Nanobody mutations against a Gordonia DUF3263 protein

A tryptophan at the end of a helix, just before a loop carrying tyrosine, serine and leucine, marks this site on the target, a DUF3263 domain-containing protein from Gordonia. The binder is a 122-residue nanobody. All structures and binding effects here are computed and would need checking by experiment.

Target sequence: MAINSKQQEMLQFETSWYSLGGGSSRQIIEQFGLSDRDFFSEVDRLVDTDPPEALSRAELRRMREVIRRRLWMAR

Starting nanobody: ELQLVESGGGLVQAGGSLTVSCAASGFTFSDYTMGWSRQAPGKERELVAGIDASGITSYADTVKGRFTISRDNAKNTLYLQMNSLKPEDTAMYYCARGESSPSDYTNLSVYWGQGTQVTVSG

Predicted complex (target, then binder):
Amino acid sequence: MAINSKQQEMLQFETSWYSLGGGSSRQIIEQFGLSDRDFFSEVDRLVDTDPPEALSRAELRRMREVIRRRLWMAR
Amino acid sequence: ELQLVESGGGLVQAGGSLTVSCAASGFTFSDYTMGWSRQAPGKERELVAGIDASGITSYADTVKGRFTISRDNAKNTLYLQMNSLKPEDTAMYYCARGESSPSDYTNLSVYWGQGTQVTVSG
């Protein structure tokens, strides 16, 4: 199923920032209105179903690792 | 011992330009994603720009088209060229070291320098 424009923006935002520890909580609230928990839960699902085409397998693995760490920190 | 030392901050008039630099040591600079964050008084730190080991860049929407991140791997130095500066760009600017390429699970932490102050008047 195709992802909507907000979901695409969330993916692109995190693609821009995963290698620096993931997007900041303030920027996530300001841009998406979401908590870290809600944001990173959704991006975790999106990377599994609609992985960013621009990223290599190694880059995707690193992105997933950062997302999972942020979810752990948000518990 | 990892060291990130920022320099080049100062006072500049709105519309002006400034370059800040970060001298890195204690790690293989060329293997790491590097970036800049900033923190204005009373606000949370925000990510400004990043550049990965391959030279691919990312920017916050608030600085796109005005700021340019670059790296010189021979000098272990990260740069941020800031053009068309606005009073809203006033902040402490921090150099950041992100993840390595290839990724090392034990080094997923992001490390920050002490910062360099940029003040934009007018």

Numbering runs sequentially along each chain, without an antibody scheme. Each step mutates the parent, meaning the best nanobody so far.

1. Q: Nanobody D52, in CDR2, has no stable target contact. So if I introduce D to R at position 52, does predicted binding go down? A: No, it rises sharply, and this variant becomes the parent. R52 hydrogen-bonds to the backbone of target T15 and rests against Y18. Arginine's reach probably helps, as may replacing a negative charge near target E59.

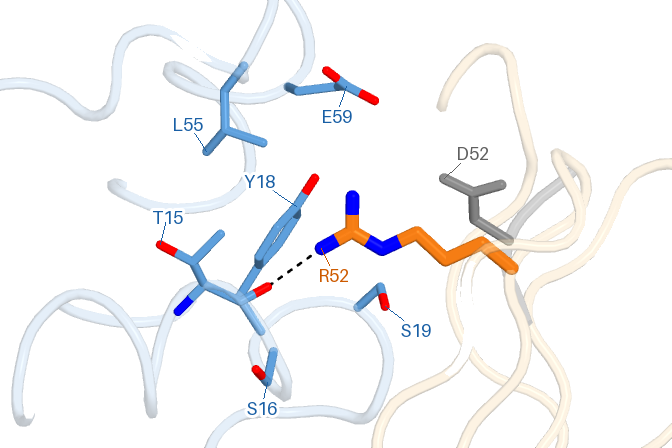
D to R at position 52 near target T15, Y18 and E59, with the old side chain gray, the new one orange and target residues blue. The close-ups each come from a single predicted structure, whose polar contacts are dashed; the text goes by what most predictions agree on, which may be fewer bonds.

2. Q: N107, in CDR3, makes no lasting contact with the target. Is modelled binding impaired by N to D at position 107? A: No, it's preserved, and the parent stays. D107 only grazes target R62, apparently too little for the opposite charges to matter.

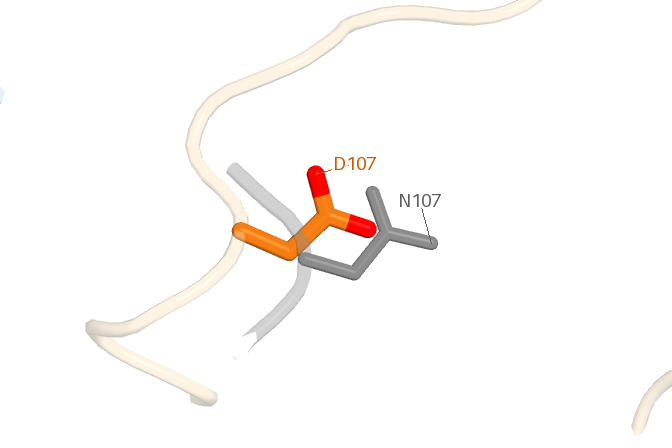
N to D at position 107, with no target residue close enough to draw.

3. Q: R52 holds target T15 and Y18, while in CDR3, Y105 hydrogen-bonds to target R61 and S109 brushes target R69. Does a variant with R to E at position 52, Y to G at position 105 and S to G at position 109 lose affinity? A: Yes, much predicted affinity is lost, so the parent stays. E52 lies near the like-charged target E59, and neither glycine keeps a contact. Repulsion and a looser CDR3 could both contribute.

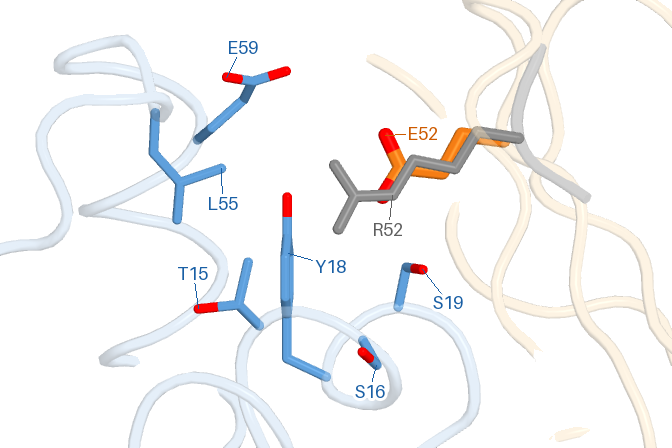
R to E at position 52, with target T15, Y18 and E59.

4. Q: R52 meets the target's T15 backbone and Y18. Is the variant with R to F at position 52 predicted to bind more strongly? A: No, it appears to bind more weakly and is set aside. F52 lies against target Y18 and S19, and nanobody T33 gains a hydrogen bond to that serine. Ring packing seems a poor substitute for arginine's charge and hydrogen bond.

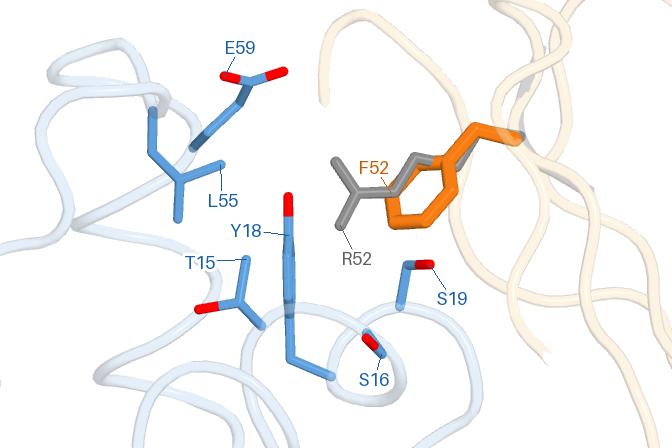
R to F at position 52, with target T15, Y18 and S19.

5. Q: R52 engages target T15 and Y18, S58 in CDR2 bonds to the target's S16 backbone and touches W17, and nanobody N107 has no regular partner. Do R to A at position 52, S to R at position 58 and N to T at position 107 improve binding? A: No, predicted binding worsens, and the parent stands. A52 loses contact, R58 touches target S16 and W17 without the hydrogen bond, and T107 skims target R62. Framework K43 also leaves target R26. Losing R52 is a plausible cause, though it is not isolated here.

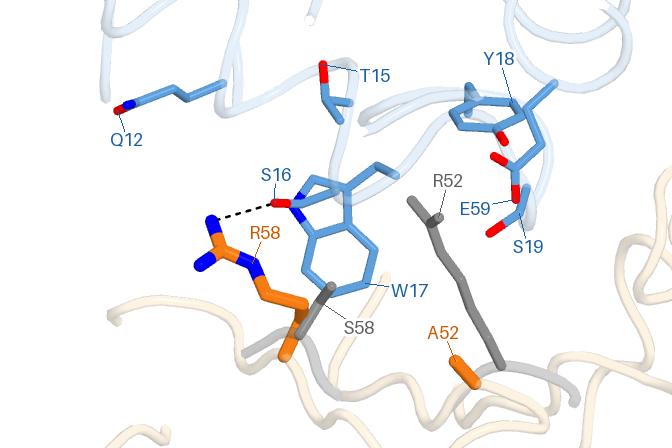
S to R at position 58 and R to A at position 52, with target T15, S16, W17 and Y18.

6. Q: S58 sits against target S16 and W17. Could you please tell me whether S to D at position 58 loses or gains affinity? A: Neither, by prediction, so serine stays. D58 keeps the packing and hydrogen-bonds to target S16, suggesting that another small polar residue can serve. Elsewhere, N107 gains a backbone hydrogen bond to target R62, while R52 slips off target Y18.

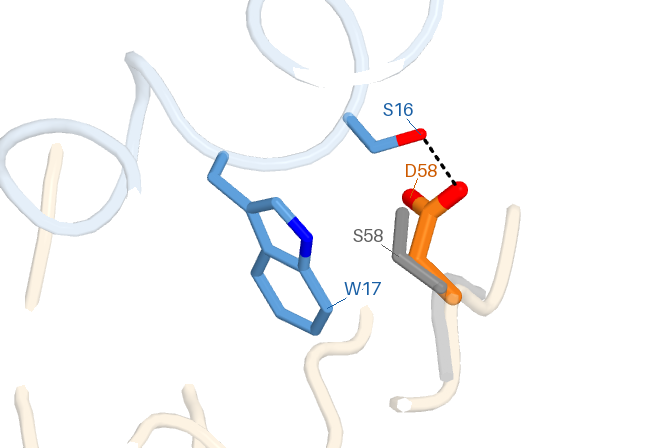
S to D at position 58, with target S16 and W17.

7. Q: E99, in CDR3, pairs backbone to backbone with target S19 and forms a salt bridge with target R62. So if I introduce E to L at position 99, does binding go down? A: No, computed binding goes up, and this is the new parent. L99 gives up the salt bridge but keeps the backbone bond and packing with target S19. Nanobody T33 gains a hydrogen bond to that serine, and E44 and P102 settle against target R26 and A58, respectively. Leucine may be easier to bury here than a charged side chain.

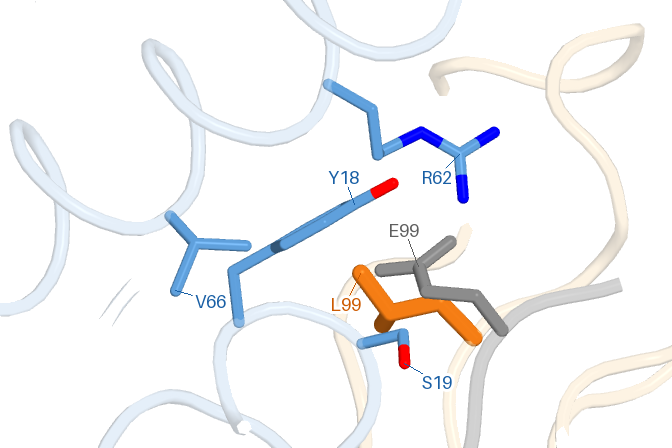
E to L at position 99, with target S19, R62 and V66.

8. Q: In CDR3, P102 rests on target A58 and E59, while Y105 and S109 lightly touch target R62 and R69, respectively. Is binding impaired by P to D at position 102, Y to D at position 105 and S to D at position 109? A: Not at all; predicted binding is enhanced, and all three enter the parent. D109 forms a salt bridge with target R69, D105 makes a backbone hydrogen bond to target R62, and D102 grazes that same arginine. Nanobody S103 and N107 add backbone bonds to target R61 and R62. An acidic loop probably suits this arginine-rich helix, though no single mutation can take the credit.

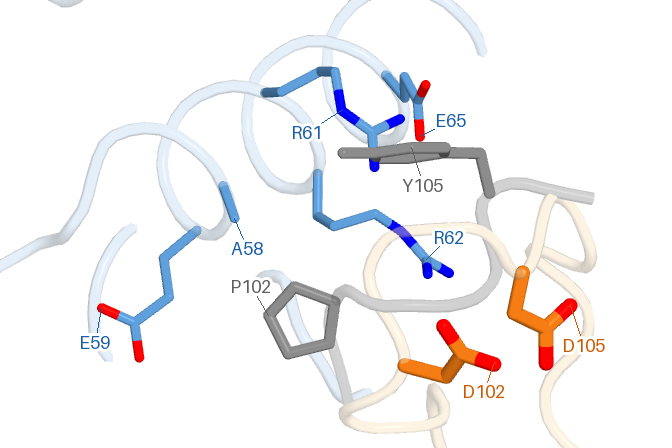
P to D at position 102 and Y to D at position 105, with target A58, E59, R61 and R62.

9. Q: D104, in CDR3, just reaches target R61. Does the variant with D to G at position 104 lose affinity? A: No, predicted affinity is preserved, and the parent is unchanged. G104 has no stable contact, so the aspartate probably contributes little.

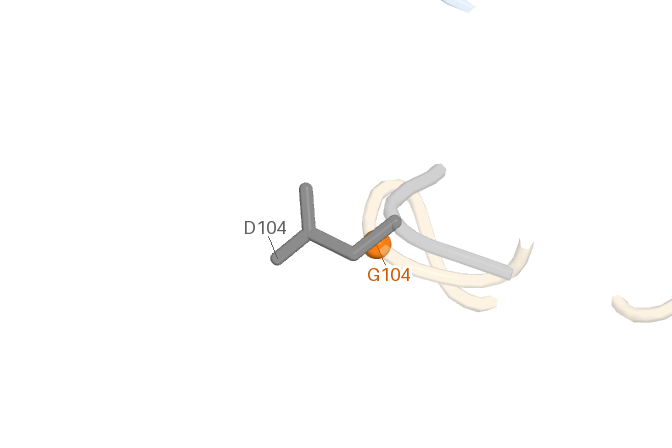
D to G at position 104, with no target residue near enough to show.

10. Q: R52 now forms a salt bridge with target E59 besides contacting T15 and Y18, while nanobody S100 and D104 skim target R62 and R61. Is a variant with R to I at position 52, S to D at position 100 and D to W at position 104 predicted to bind more strongly? A: No, it appears far weaker and is dropped. It cannot be placed reliably on the target, so contacts cannot explain the loss.

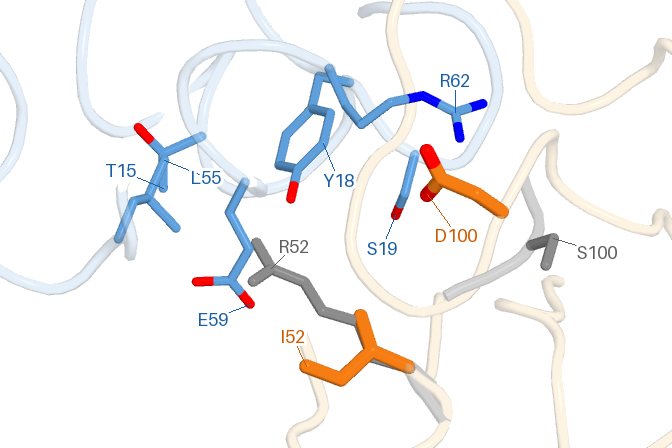
R to I at position 52 and S to D at position 100, overlaid on the parent's pose, with target Y18, E59 and R62.

11. Q: S58 contacts target S16 and W17, and N107 bonds to target R62. L108, in CDR3, lies against target E65 and R69, with a backbone bond to the latter. Do S to N at position 58, N to E at position 107 and L to Q at position 108 improve binding? A: No, modelled binding worsens, and none is kept. N58 and E107 retain the hydrogen bonds, but N58 leaves target W17, R52 leaves target Y18, and Q108 keeps only the packing against target R69. Thinner packing may explain the decline.

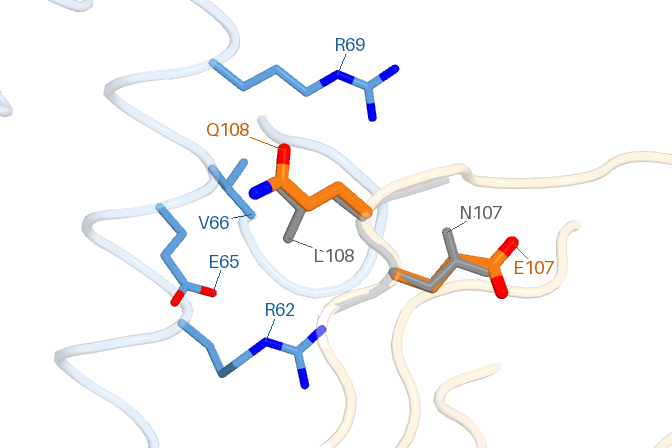
L to Q at position 108 and N to E at position 107, with target R62, E65, V66 and R69.

12. Q: G98, at the base of CDR3, faintly contacts target S19 and L20. Would you kindly tell me whether G to I at position 98 loses or gains affinity? A: It loses a great deal of predicted affinity, so glycine stays. No trustworthy bound arrangement emerges. A branched side chain may crowd the target loop or distort CDR3.

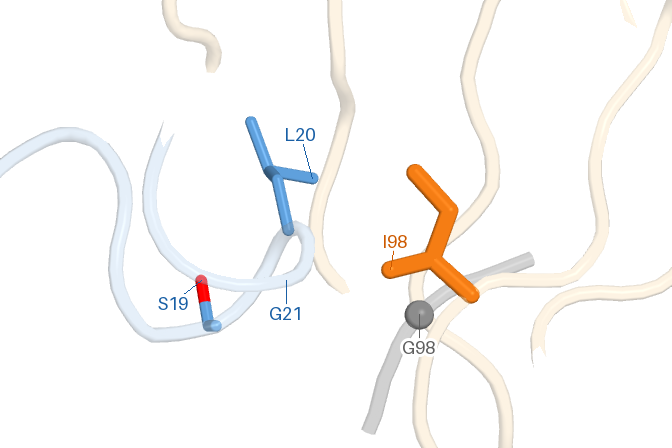
G to I at position 98, with target S19, L20 and G21.

13. Q: G35 in CDR1 and G98 both brush target L20, and S103 has a backbone bond to target R61. So if I introduce G to L at position 35, G to L at position 98 and S to T at position 103, does binding go down? A: Yes, predicted binding drops steeply, and the parent remains. The variant's placement is uncertain. Crowding near target L20 would fit step 12, but these mutations are not separated.

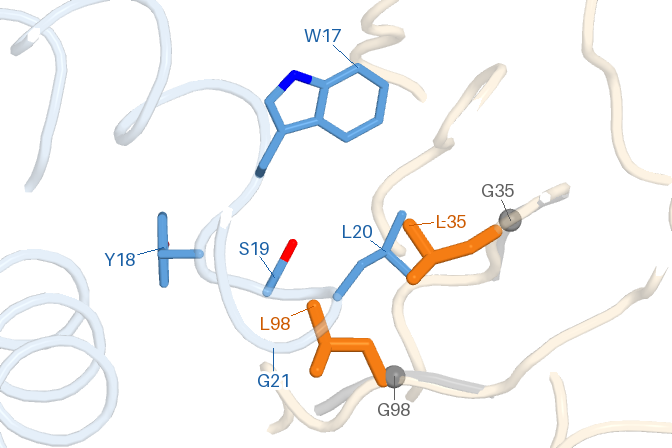
G to L at positions 98 and 35, overlaid on the parent's pose, with target W17, S19 and L20.

14. Q: S58 contacts target S16 and W17, while S103 bonds to target R61 and nanobody D104 grazes it. Is binding impaired by S to T at position 58, S to P at position 103 and D to K at position 104? A: No, it's predicted to be preserved, and the parent stays. T58 keeps serine's contacts, probably through its hydroxyl, while P103 skims target A58 and K104 has no stable partner. Framework E46 gains a salt bridge to target R26, perhaps offsetting packing lost by nanobody E44, E46 and R52.

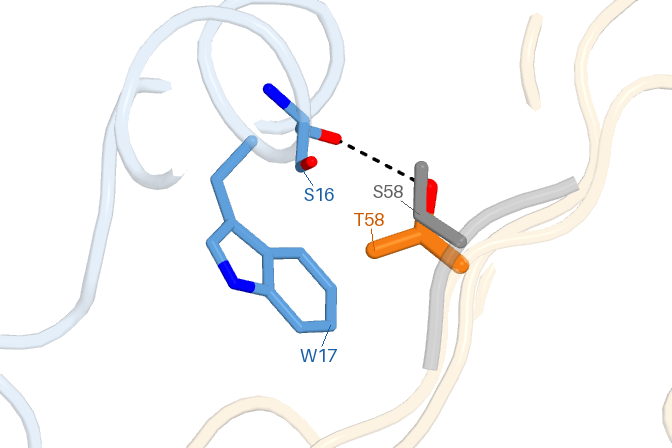
S to T at position 58, with target S16 and W17.

15. Q: S103 meets target R61 through a backbone hydrogen bond. Does the variant with S to D at position 103 lose affinity? A: No, computed affinity is preserved, and the parent is retained. D103 makes the same bond, which seems to depend little on the side chain.

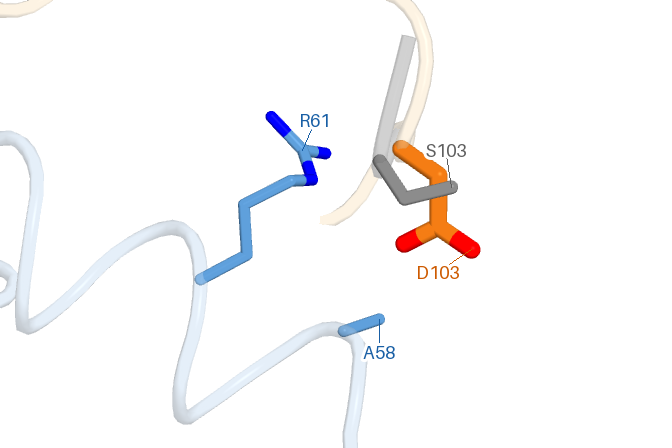
S to D at position 103, with target A58 and R61.

16. Q: R52 engages target T15, Y18 and E59, while S103 and N107 bond to target R61 and R62. Is a variant with R to K at position 52, S to P at position 103 and N to D at position 107 predicted to bind more strongly? A: No, it appears comparable and is not adopted. Both CDR3 backbone bonds survive, while K52 only brushes arginine's former partners. Positive charge may matter more at position 52 than the exact contacts.

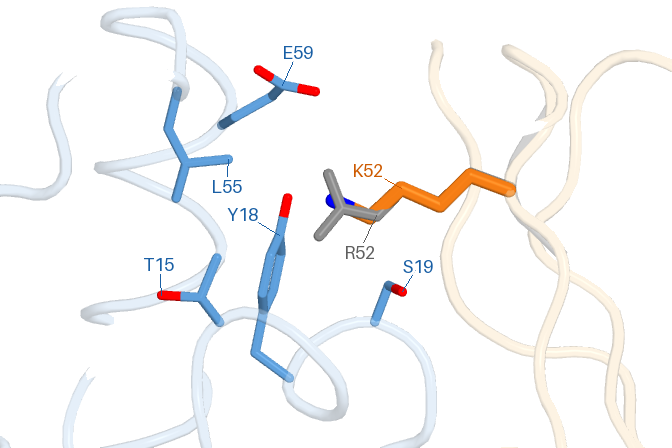
R to K at position 52, with target T15, Y18 and E59.

17. Q: M34 in CDR1 grazes target L20, S103 bonds to target R61, and L108 rests on target E65 and R69. Do M to L at position 34, S to D at position 103 and L to A at position 108 improve binding? A: No, predicted binding is much worse, and the parent stands. L34 still grazes target L20, but D103 and A108 keep only glancing contacts. Since D103 alone is neutral, lost leucine packing at position 108 is a likely cause, though position 34 may contribute.

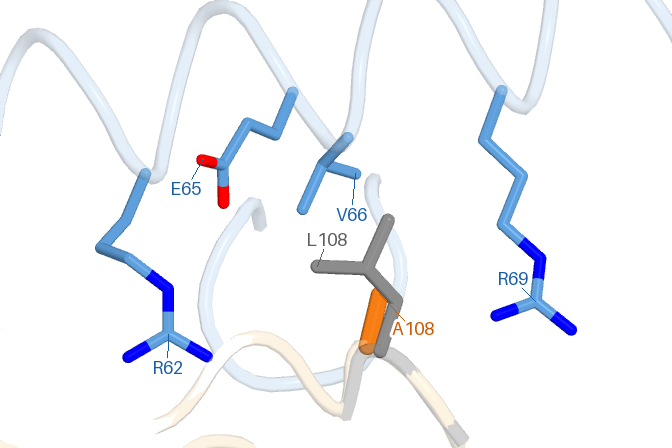
L to A at position 108, with target E65, V66 and R69.

18. Q: T33, in CDR1, hydrogen-bonds to target S19 and lies against S19 and L20. Could you tell me whether T to A at position 33 loses or gains affinity? A: Neither is predicted, so threonine stays. A33 keeps only the packing against target S19, and R52 leaves target Y18. The lost contacts appear dispensable.

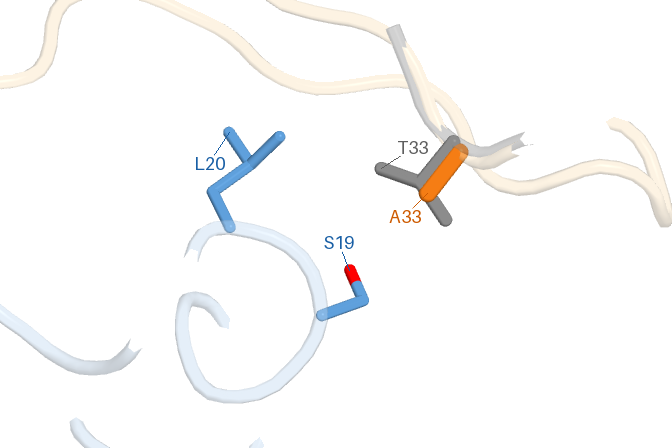
T to A at position 33, with target S19 and L20.

19. Q: Nanobody Y59, in CDR2, lightly touches target W17. So if I introduce Y to I at position 59, does binding go down? A: No, modelled binding holds steady, and the parent is kept. I59 makes the same slight contact, suggesting a peripheral position, although framework E46 stops packing against target R26.

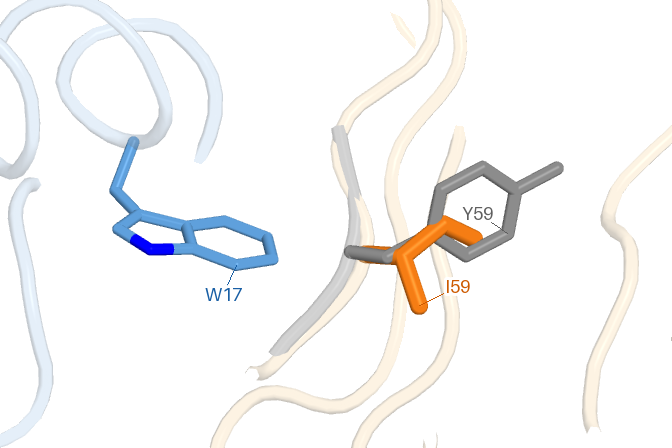
Y to I at position 59, with target W17.

The best design overall is the parent from step 8, carrying R52, L99, D102, D105 and D109. It is predicted to bind far better than the start, with a confidently modelled interface.

Final nanobody: ELQLVESGGGLVQAGGSLTVSCAASGFTFSDYTMGWSRQAPGKERELVAGIRASGITSYADTVKGRFTISRDNAKNTLYLQMNSLKPEDTAMYYCARGLSSDSDDTNLDVYWGQGTQVTVSG

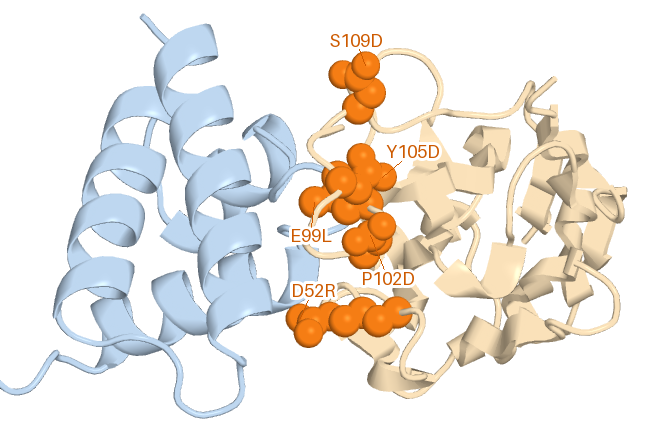
The final complex, with the target pale blue, the nanobody pale orange and side chains that differ from the start as orange spheres.

What does this target want from a binder? The predictions favor a long, positive side chain at nanobody position 52, facing target T15, Y18 and E59. They prefer leucine to glutamate at position 99, whose backbone pairs with target S19. Along the target helix bearing R61, R62 and R69, they favor a CDR3 with backbone hydrogen bonds, aspartates at positions 102, 105 and 109, and leucine at 108, although that evidence comes from combined mutations.

Serine, threonine or aspartate suits position 58, beside target S16 and W17. Framework L47 and CDR3 V110 cover target L20, and framework K43, E44 and E46 meet target R26, but these positions are untested. Nanobody positions 33, 59, 103, 104 and 107 each tolerate a substitution made alone.

The predictions argue against an acidic or uncharged residue at position 52, against bulk at position 98 and possibly 35, and probably against a small or polar replacement for L108.